Antibody substitutions against the thiosulfate sulfurtransferase GlpE

The target, bacterial GlpE: MSTFKHLSVDQAQQLLQDDNCQIVDIRDQQSYSLNHIEGATHLHNENVAGFVDAADKNAPLIVYCYHGNSSQGAAQYFANQGFAEVYSMDGGFEQWRQLYPSVSDN

The starting Fv, with heavy and light chains each numbered sequentially: VH: QVQLLESGAVLARPGTSVKISCKASGFTFGEYGMHWVKQRPGQGLEWIGGNYNPIFPAMYDPKFQGRVTITADTSTSTVFMELSSLRSEDTAVYYCARDAEDSLDYWGQGTLVTVSS VL: DIQMTQSPSSLSASVGDRVTITCKASQDIRYDVSWYQQKPEKAPKSLIYYTDRLEDGVPSRFSGSGSGTDYTLTISSLQPEDFATYYCLQDYSIPLTFGGGTKVEIK

Here is the predicted structure of the unmutated complex.
């Protein structure tokens, strides 16, 4: 039975140096567009199935939200879909943006 | 105005099921988690489960796993909790609450479920 | 599961007193604590989130502090409307867990 692990913002920053690490943002579209972690895929109702179908399920997956709470449920969902190494990032984007760079679609 | 309006009080017999609802208004339903919290008469608060939406299933406290099902209807902005195999200790007020990721910032008025033989 | 040990379970105090309520988590919860006030036959009301941030409309006599496993809610000058039961909640790890509650009674 697969489950997810907790990941600090600092640990996430280190893990993202790995070329095959995947990262997804489950916040709303406006929040993502304003500011998000570079390389993060925005997930929503219309694209989550496609992401699961196309993703490398053996590569690390980081899931983040605003503060690290709702990303835990999403991370467990991905673990149940066969992702072997899934993390929920503690502190979410709000902690990330205090310590590390982010990008905007604007 | 954020509002969470729960369904009315229920009187149920042991061994049956109950399904209660929580209708949300005043915010974009899909942007917030929704949780259910139990409070027995004269007792403290107990988290049952939560984390809304049709693509990420609810998470549950293991004490309720297998007896509780939390679902949502995004077209009506309504969250449901169904509790099966009712027992006397299930007599409680059941609150829905919105998760703003920092806190459970808005709460329903509570639904009293009374289980009696 | 993370245990939240809240103390005291009840207290009596006079109007104007400083009241301190503590929650101790069974492991580090990284500031993911919130505090709720509940009056008889009412839904809980959120007071403080992320350890020390006040919800909108909450009087400034309420404050929070803490780190690691130890967190505190303080009422600096107790008012008659503050008699209620107070709960902490950790939301660092699923399942979410509440403290056992602190009933504050006004003398």
């Amino acid at each position: 039975m697969s489950t997810f692990k907790h990941l600090s913002v600092d640990q996430a920053q280190q893990l993202l140096q790995d070329d095959n690490c995947q990262i997804v943002d489950i916040r709303d579209q406006q929040s993502y567009s304003l500011n998000h972690i570079e390389g993060a895929t925005h997930l929503h109702n219309e694209n989550v199935a496609g992401f699961v179908d196309a993703a490398d399920k053996n590569a690390p997956l980081i899931v983040y939200c605003y503060h690290g709470n709702s990303s835990q449920g999403a991370a467990q969902y991905f673990a149940n879909q066969g992702f072997a190494e899934v993390y929920s990032m503690d502190g979410g984007f709000e902690q990330w943006r205090q310590l590390y760079p982010s990008v905007s679609d604007n | 105005q954020v509002q969470l309006l729960e369904s009315g009080a229920v009187l149920a017999r042991p061994g049956t099921s109950v399904k209660i609802s929580c209708k949300a208004s005043g915010f974009t339903f899909g942007e917030y988690g929704m949780h259910w919290v139990k409070q027995r008469p004269g007792q403290g608060l107990e988290w049952i489960g939560g984390n809304y939406n049709p693509i990420f299933p609810a998470m549950y406290d293991p004490k309720f796993q297998g007896r509780v099902t939390i679902t949502a209807d995004t077209s009506t902005s309504t969250v449901f909790m169904e509790l099966s195999s009712l027992r006397s200790e299930d007599t409680a007020v059941y609150y829905c609450a919105r998760d703003a990721e920092d806190s459970l910032d808005y709460w329903g008025q509570g639904t009293l479920v009374t289980v009696s033989s | 599961d993370i245990q939240m040990t809240q103390s005291p379970s009840s207290l009596s105090a006079s109007v104007g007193d400083r009241v301190t309520i503590t929650c101790k988590a069974s492991q580090d919860i990284r500031y993911d604590v919130s505090w709720y006030q509940q009056k008889p036959e009412k839904a809980p009301k959120s007071l403080i989130y992320y350890t020390d941030r006040l919800e909108d409309g909450v009087p400034s006599r309420f404050s929070g502090s803490g780190s690691g496993t130890d967190y505190t809610l303080t009422i600096s000058s107790l008012q008659p409307e503050d008699f209620a039961t107070y709960y902490c909640l950790q939301d660092y790890s699923i399942p979410l867990t509440f403290g056992g509650g602190t009933k504050v009674e006004i003398k």

All structures and effects on binding here are a prediction model's presumably reasonable estimates, and none has been measured.

Round 1. What does heavy I55D + light Y92L do to the starting design?

Result: Predicted binding is reduced, and the model cannot place the variant reliably. Heavy I55, in CDR-H2, rested against target H44, N45 and V48, while light Y92, in CDR-L3, lay against target H6 and D90 and hydrogen-bonded to D90 and Q72. Aspartate brings charge to a packing site and leucine lacks tyrosine's hydroxyl, so either could be responsible.

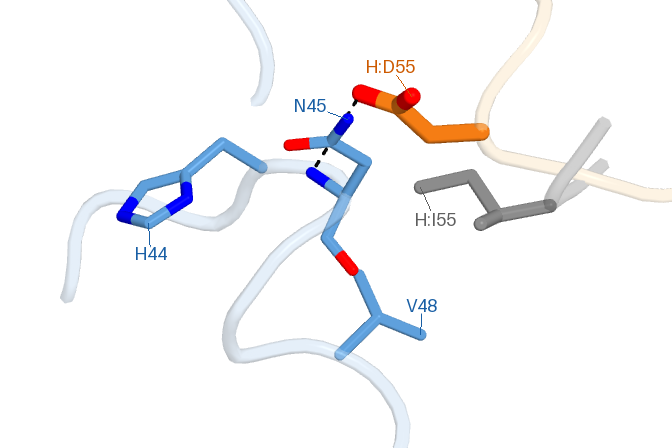
Heavy I55D beside target H44, N45 and V48, with the old side chain gray, the new one orange and the target blue. Throughout, dashed lines are the polar contacts of just the one model drawn; the discussion ignores those that don't recur across predictions.

Round 2. How does the starting design fare with heavy I55S + E101V + D102G?

Result: The combination is expected to reduce affinity sharply, and its placement is uncertain. In CDR-H3, heavy E101 hydrogen-bonded to target S70 and the backbone of Y66 and H67, and heavy D102 bonded to H67. Valine and glycine cannot make such side-chain bonds, and serine offers less packing surface than isoleucine.

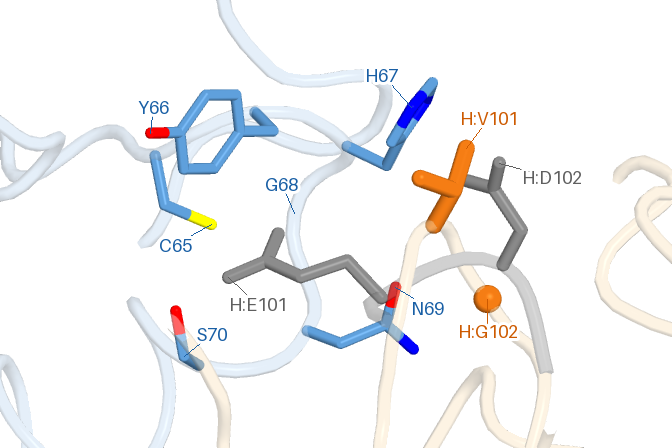
Heavy E101V + D102G, laid onto the earlier pose, beside target C65 through S70.

Round 3. What about heavy E31G + E101V?

Result: Predicted binding is again greatly reduced, with no dependable pose. Heavy E31, in CDR-H1, sat against the like-charged target D28, so glycine might relieve repulsion. Any relief is apparently outweighed, perhaps by the loss of heavy E101's hydrogen bonds.

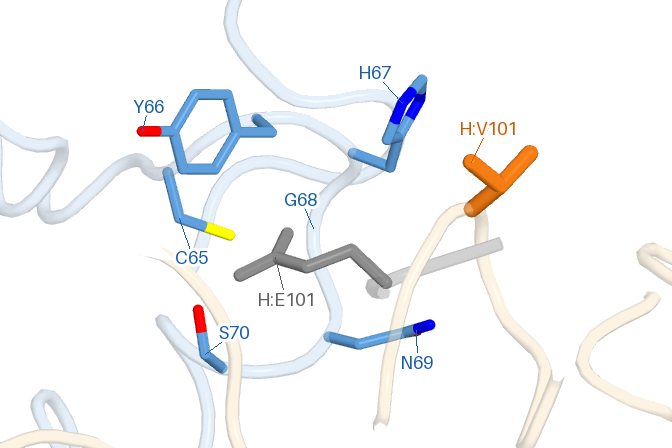
Heavy E101V beside target C65 through S70.

Round 4. What follows from heavy I55T + F56W + D102N?

Result: This set is predicted to impair binding severely, and the complex is uncertain. Heavy F56, in CDR-H2, occupied a hydrophobic patch formed by target I26, A74, Y77 and F78. Tryptophan may be too bulky there, but the more polar threonine and the lost charge at heavy 102 are also possible causes.

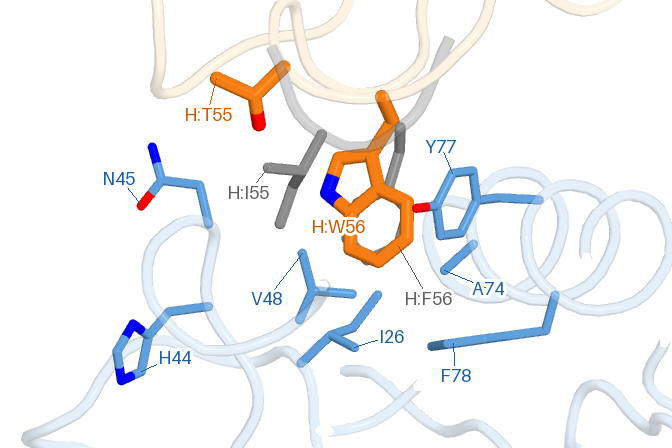
Heavy F56W + I55T beside target I26, H44, N45, V48, A74, Y77 and F78.

Round 5. How does heavy E101P + light R30H + light Y92R compare with the start?

Result: It is expected to reduce affinity, and no reliable pose emerges. Light R30, in CDR-L1, only grazed target S8, so the other substitutions seem likelier causes. Proline removes heavy E101's carboxylate and constrains the loop, while arginine replaces the ring that lay against target H6 and D90.

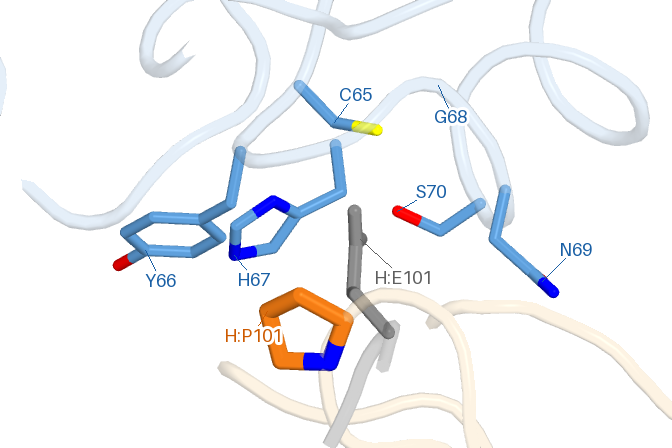
Heavy E101P beside target C65 through S70.

Round 6. What is the effect of heavy F56Y + heavy D99T + light S93H?

Result: Predicted binding is greatly improved, and this becomes the best design so far. In CDR-L3, light S93 only brushed target H6 and Q72, whereas the longer histidine packs against and hydrogen-bonds to both H6 and D90. Heavy Y56 keeps target A74 and Y77 but not I26 or F78, and heavy 99, in CDR-H3, gives up a faint contact with target N69. Elsewhere, light R30 reaches target Q95 and heavy I55 leaves target V48. The histidine is the most plausible source of the gain, though it is not tested alone.

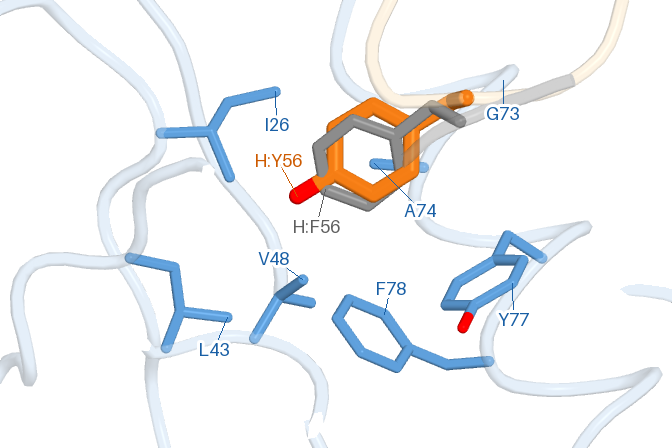
Heavy F56Y beside target I26, L43, V48, G73, A74, Y77 and F78.

Round 7. What does heavy D102S + light H93S do to this new design?

Result: The pair is predicted to impair binding heavily, leaving the pose in doubt. Serine is probably too short to replace either heavy D102's bond to target H67 or light H93's bonds to target H6 and D90.

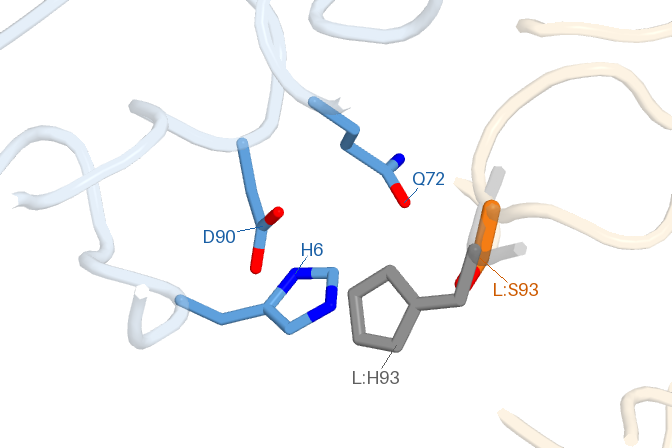
Light H93S beside target H6, Q72 and D90.

Round 8. What happens with heavy Y56F + light R30S + light H93S?

Result: Predicted binding is much reduced. Heavy F56 regains target I26 and F78, but light S30 loses target Q95, and light S93 gives up target H6 and D90 and only skims Q72. Fuller contact with the hydrophobic patch apparently cannot make up for the light-chain losses.

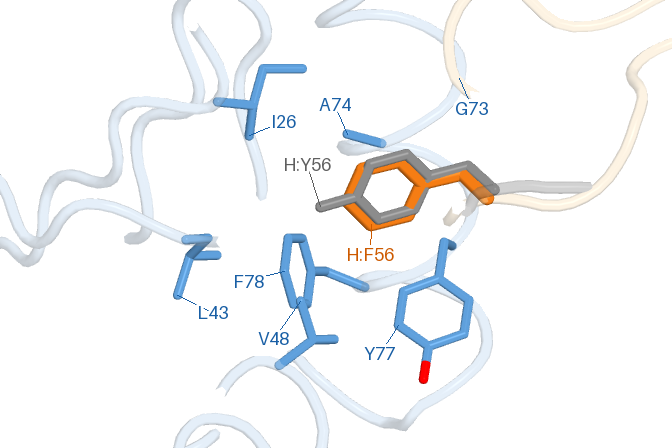
Heavy Y56F beside target I26, L43, V48, G73, A74, Y77 and F78.

Round 9. How does the round 6 design respond to heavy Y52H + N53D, both in CDR-H2?

Result: The pair is expected to enhance affinity and is carried forward. Heavy H52 lies against target N69 and S70, as the tyrosine did, and heavy D53 adds a faint touch of S70 to one of I26. Light D32 gains a hydrogen bond to target N69, while heavy E101 loses its bond to the target H67 backbone. The smaller ring may let the loops settle differently around N69, but the contacts do not clearly explain the gain.

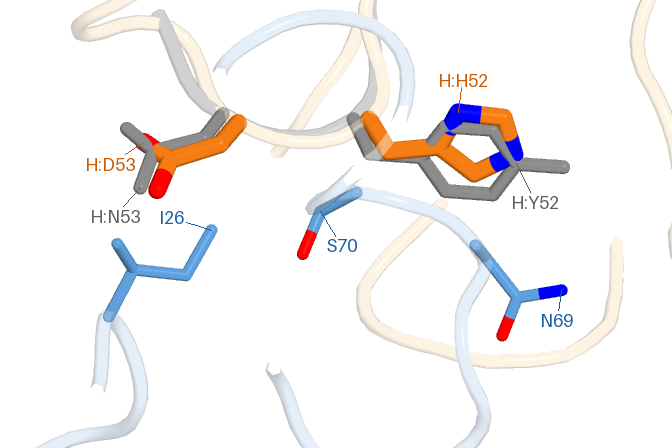
Heavy Y52H + N53D beside target I26, N69 and S70.

Round 10. What comes of light R30L + D91N?

Result: Predicted binding is essentially unchanged, so the round 9 design stays. Light L30 still packs against target Q95 but lacks arginine's hydrogen bond. In CDR-L3, light D91 packed against target N69 and made a backbone hydrogen bond with it, whereas asparagine hardly reaches it. Heavy D102 picks up a bond to target N69 and heavy Y56 meets target G73, which may compensate.

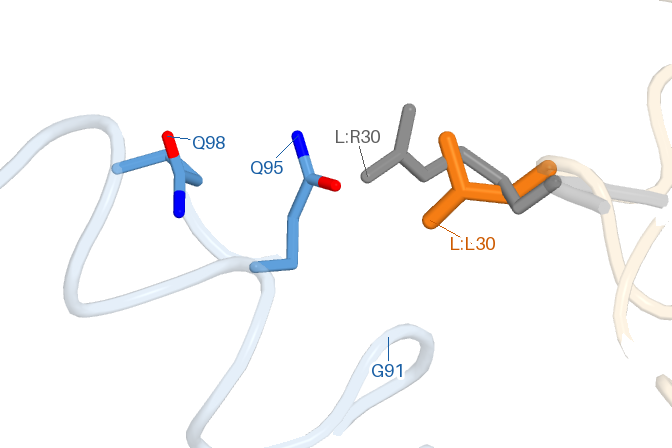
Light R30L beside target G91, Q95 and Q98.

Round 11. What about heavy D53E + heavy P57E + light R30K?

Result: A large reduction in affinity is expected. In CDR-H2, heavy E57 trades proline's packing on target Y77 for a hydrogen bond to target N80. Heavy E53 only grazes target S70, light K30 scarcely meets target Q95, and light D32 and D91 lose their bonds to target N69. Such scattered losses suggest a shifted fit, perhaps because proline helped shape the loop.

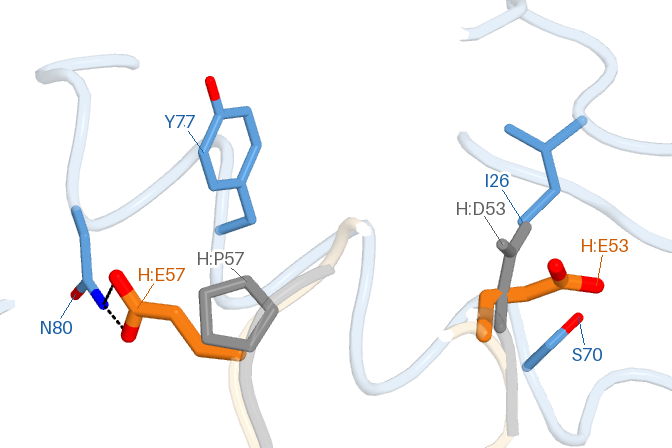
Heavy P57E + D53E beside target I26, S70, Y77 and N80.

Round 12. How does heavy Y56N + P57Y fare?

Result: Predicted binding is strongly reduced. In the best design so far, heavy Y56 covers target I26, A74, Y77 and F78, but the small, polar asparagine holds no lasting contact. Heavy Y57 packs against target Q76 and Y77 and bonds to N80, and heavy P54 and I55 find new contacts, while heavy H52 and light D32 lose their contacts with target N69. A ring at heavy 57 seems unable to stand in for one at 56.

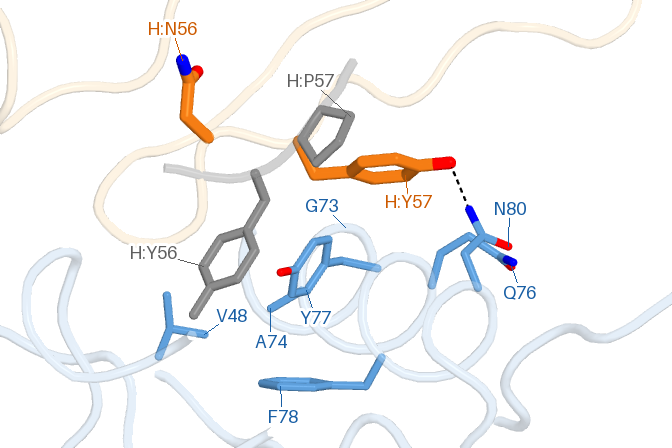
Heavy Y56N + P57Y beside target V48, G73, A74, Q76, Y77, F78 and N80.

Round 13. What does heavy Y56F + light D91E do?

Result: Predicted binding stays about the same, and the pair is not kept. Phenylalanine covers the same target patch as tyrosine, suggesting that the ring matters more than the hydroxyl. Light E91 only brushes target N69 and Q72, and heavy D102 takes up a bond to N69 as light D32 loses one. With round 10, this points to light H93S as the likeliest cause of the drop in round 8.

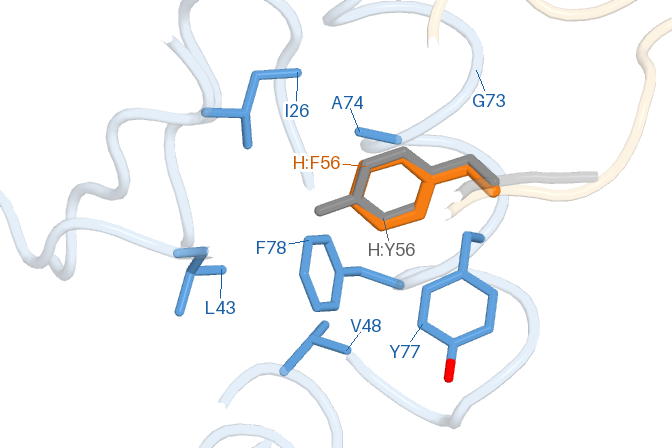
Heavy Y56F beside target I26, L43, V48, G73, A74, Y77 and F78.

Round 14. What does heavy D102S + light H93S do when applied to the round 9 design?

Result: Here too it is predicted to impair binding severely. Heavy S102 bonds to target N69 instead of H67, and light S93 loses histidine's packing and bonds at target H6 and D90. Light Y92 gains a bond to D90, but light R30 and I94 lose their packing on target Q95 and Q72. The replacement bonds appear to be poor compensation.

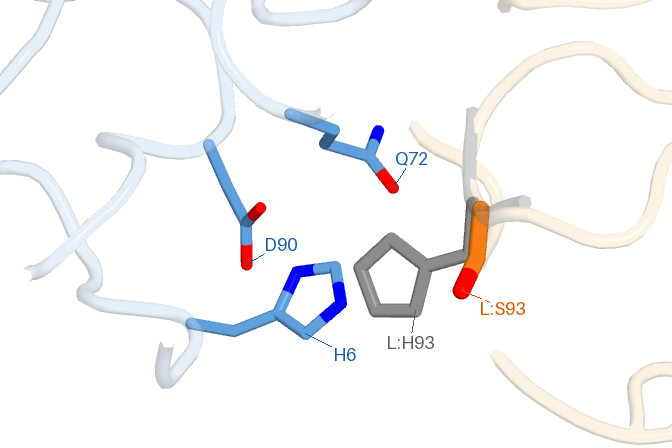
Light H93S beside target H6, Q72 and D90.

Round 15. What is the effect of light D32R + Y92S?

Result: The pair is expected to reduce affinity greatly. In CDR-L1, light R32 lies against target H67 and N69 but lacks aspartate's bond to N69. Light S92 keeps the backbone hydrogen bond with target Q72 but no longer packs against D90. Heavy D102 and light H93 lose their bonds to target H67 and H6, and light R30 leaves target Q95, so the bulky arginine or the missing ring may unsettle other contacts.

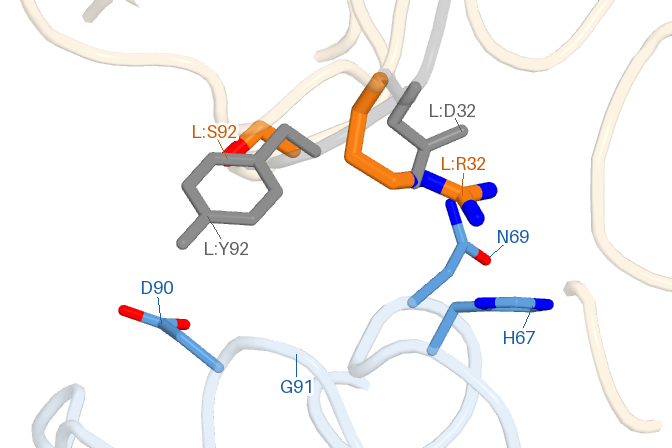
Light Y92S + D32R beside target H67, N69, D90 and G91.

Round 16. What follows from heavy D102N + light Y92G + light I94V?

Result: Predicted binding falls steeply. Heavy N102 keeps target H67 and adds a bond to N69, and light V94, in CDR-L3, holds target Q72 as isoleucine did. Light G92 retains its backbone bond with Q72, but both it and light H93 lose target D90. The tyrosine may help position the histidine, although the lost charge at heavy 102 could also matter.

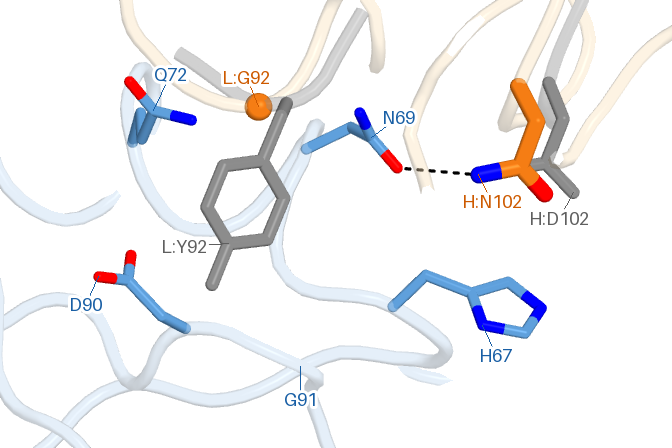
Light Y92G + heavy D102N beside target H67, N69, Q72, D90 and G91.

Round 17. How does heavy M59H + D102H compare with the best design so far?

Result: It is predicted to impair binding markedly, and the model finds no trustworthy pose. Heavy M59, in CDR-H2, lay along a target helix at G73 and Q76, where a rigid ring may fit less well than flexible methionine. Histidine at heavy 102 also removes the carboxylate that bonded to target H67.

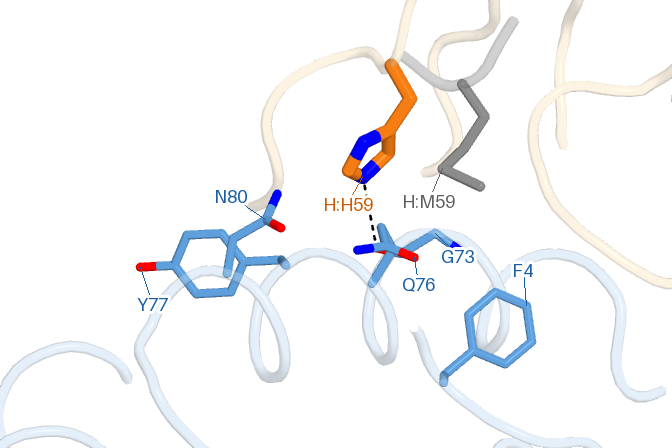
Heavy M59H beside target F4, G73, Q76, Y77 and N80.

The best design overall comes from round 9 and carries heavy Y52H + N53D + F56Y + D99T and light S93H. Its modelled interface is confident, and its predicted binding is greatly improved over the start.

Its sequence: VH: QVQLLESGAVLARPGTSVKISCKASGFTFGEYGMHWVKQRPGQGLEWIGGNHDPIYPAMYDPKFQGRVTITADTSTSTVFMELSSLRSEDTAVYYCARTAEDSLDYWGQGTLVTVSS VL: DIQMTQSPSSLSASVGDRVTITCKASQDIRYDVSWYQQKPEKAPKSLIYYTDRLEDGVPSRFSGSGSGTDYTLTISSLQPEDFATYYCLQDYHIPLTFGGGTKVEIK

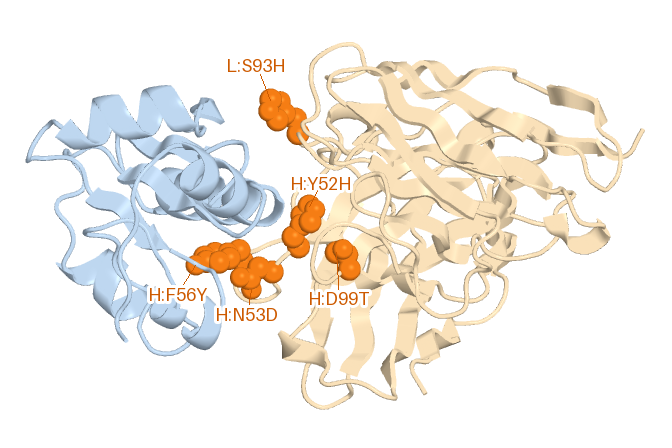
The final complex, with the target pale blue, the binder pale orange and the side chains that differ from the start as orange spheres.

What does GlpE want from a binder? Since every round combines substitutions, preferences at single positions are inferences. The predictions favor histidine at light 93, bonding to target H6 and D90, flanked by tyrosine at light 92 against D90 and a branched hydrophobic residue at light 94 against Q72. They favor tyrosine or phenylalanine at heavy 56 on the patch of target I26, A74, Y77 and F78, supported by nonpolar heavy I55, P57 and M59.

Around target H67, N69 and S70, the predictions favor aspartate at heavy 102 and light 32, and histidine at heavy 52 paired with aspartate at heavy 53. Light 30 appears to tolerate leucine, and light 91 asparagine or glutamate.

They argue against shrinking light 92 or 93, making heavy 55 or 56 small and polar, replacing heavy D102, or trading heavy P57 for a hydrogen bond to target N80. Heavy E101 is also best left alone: although it is not among the final design's main contacts, every variant that replaces it has reduced predicted binding.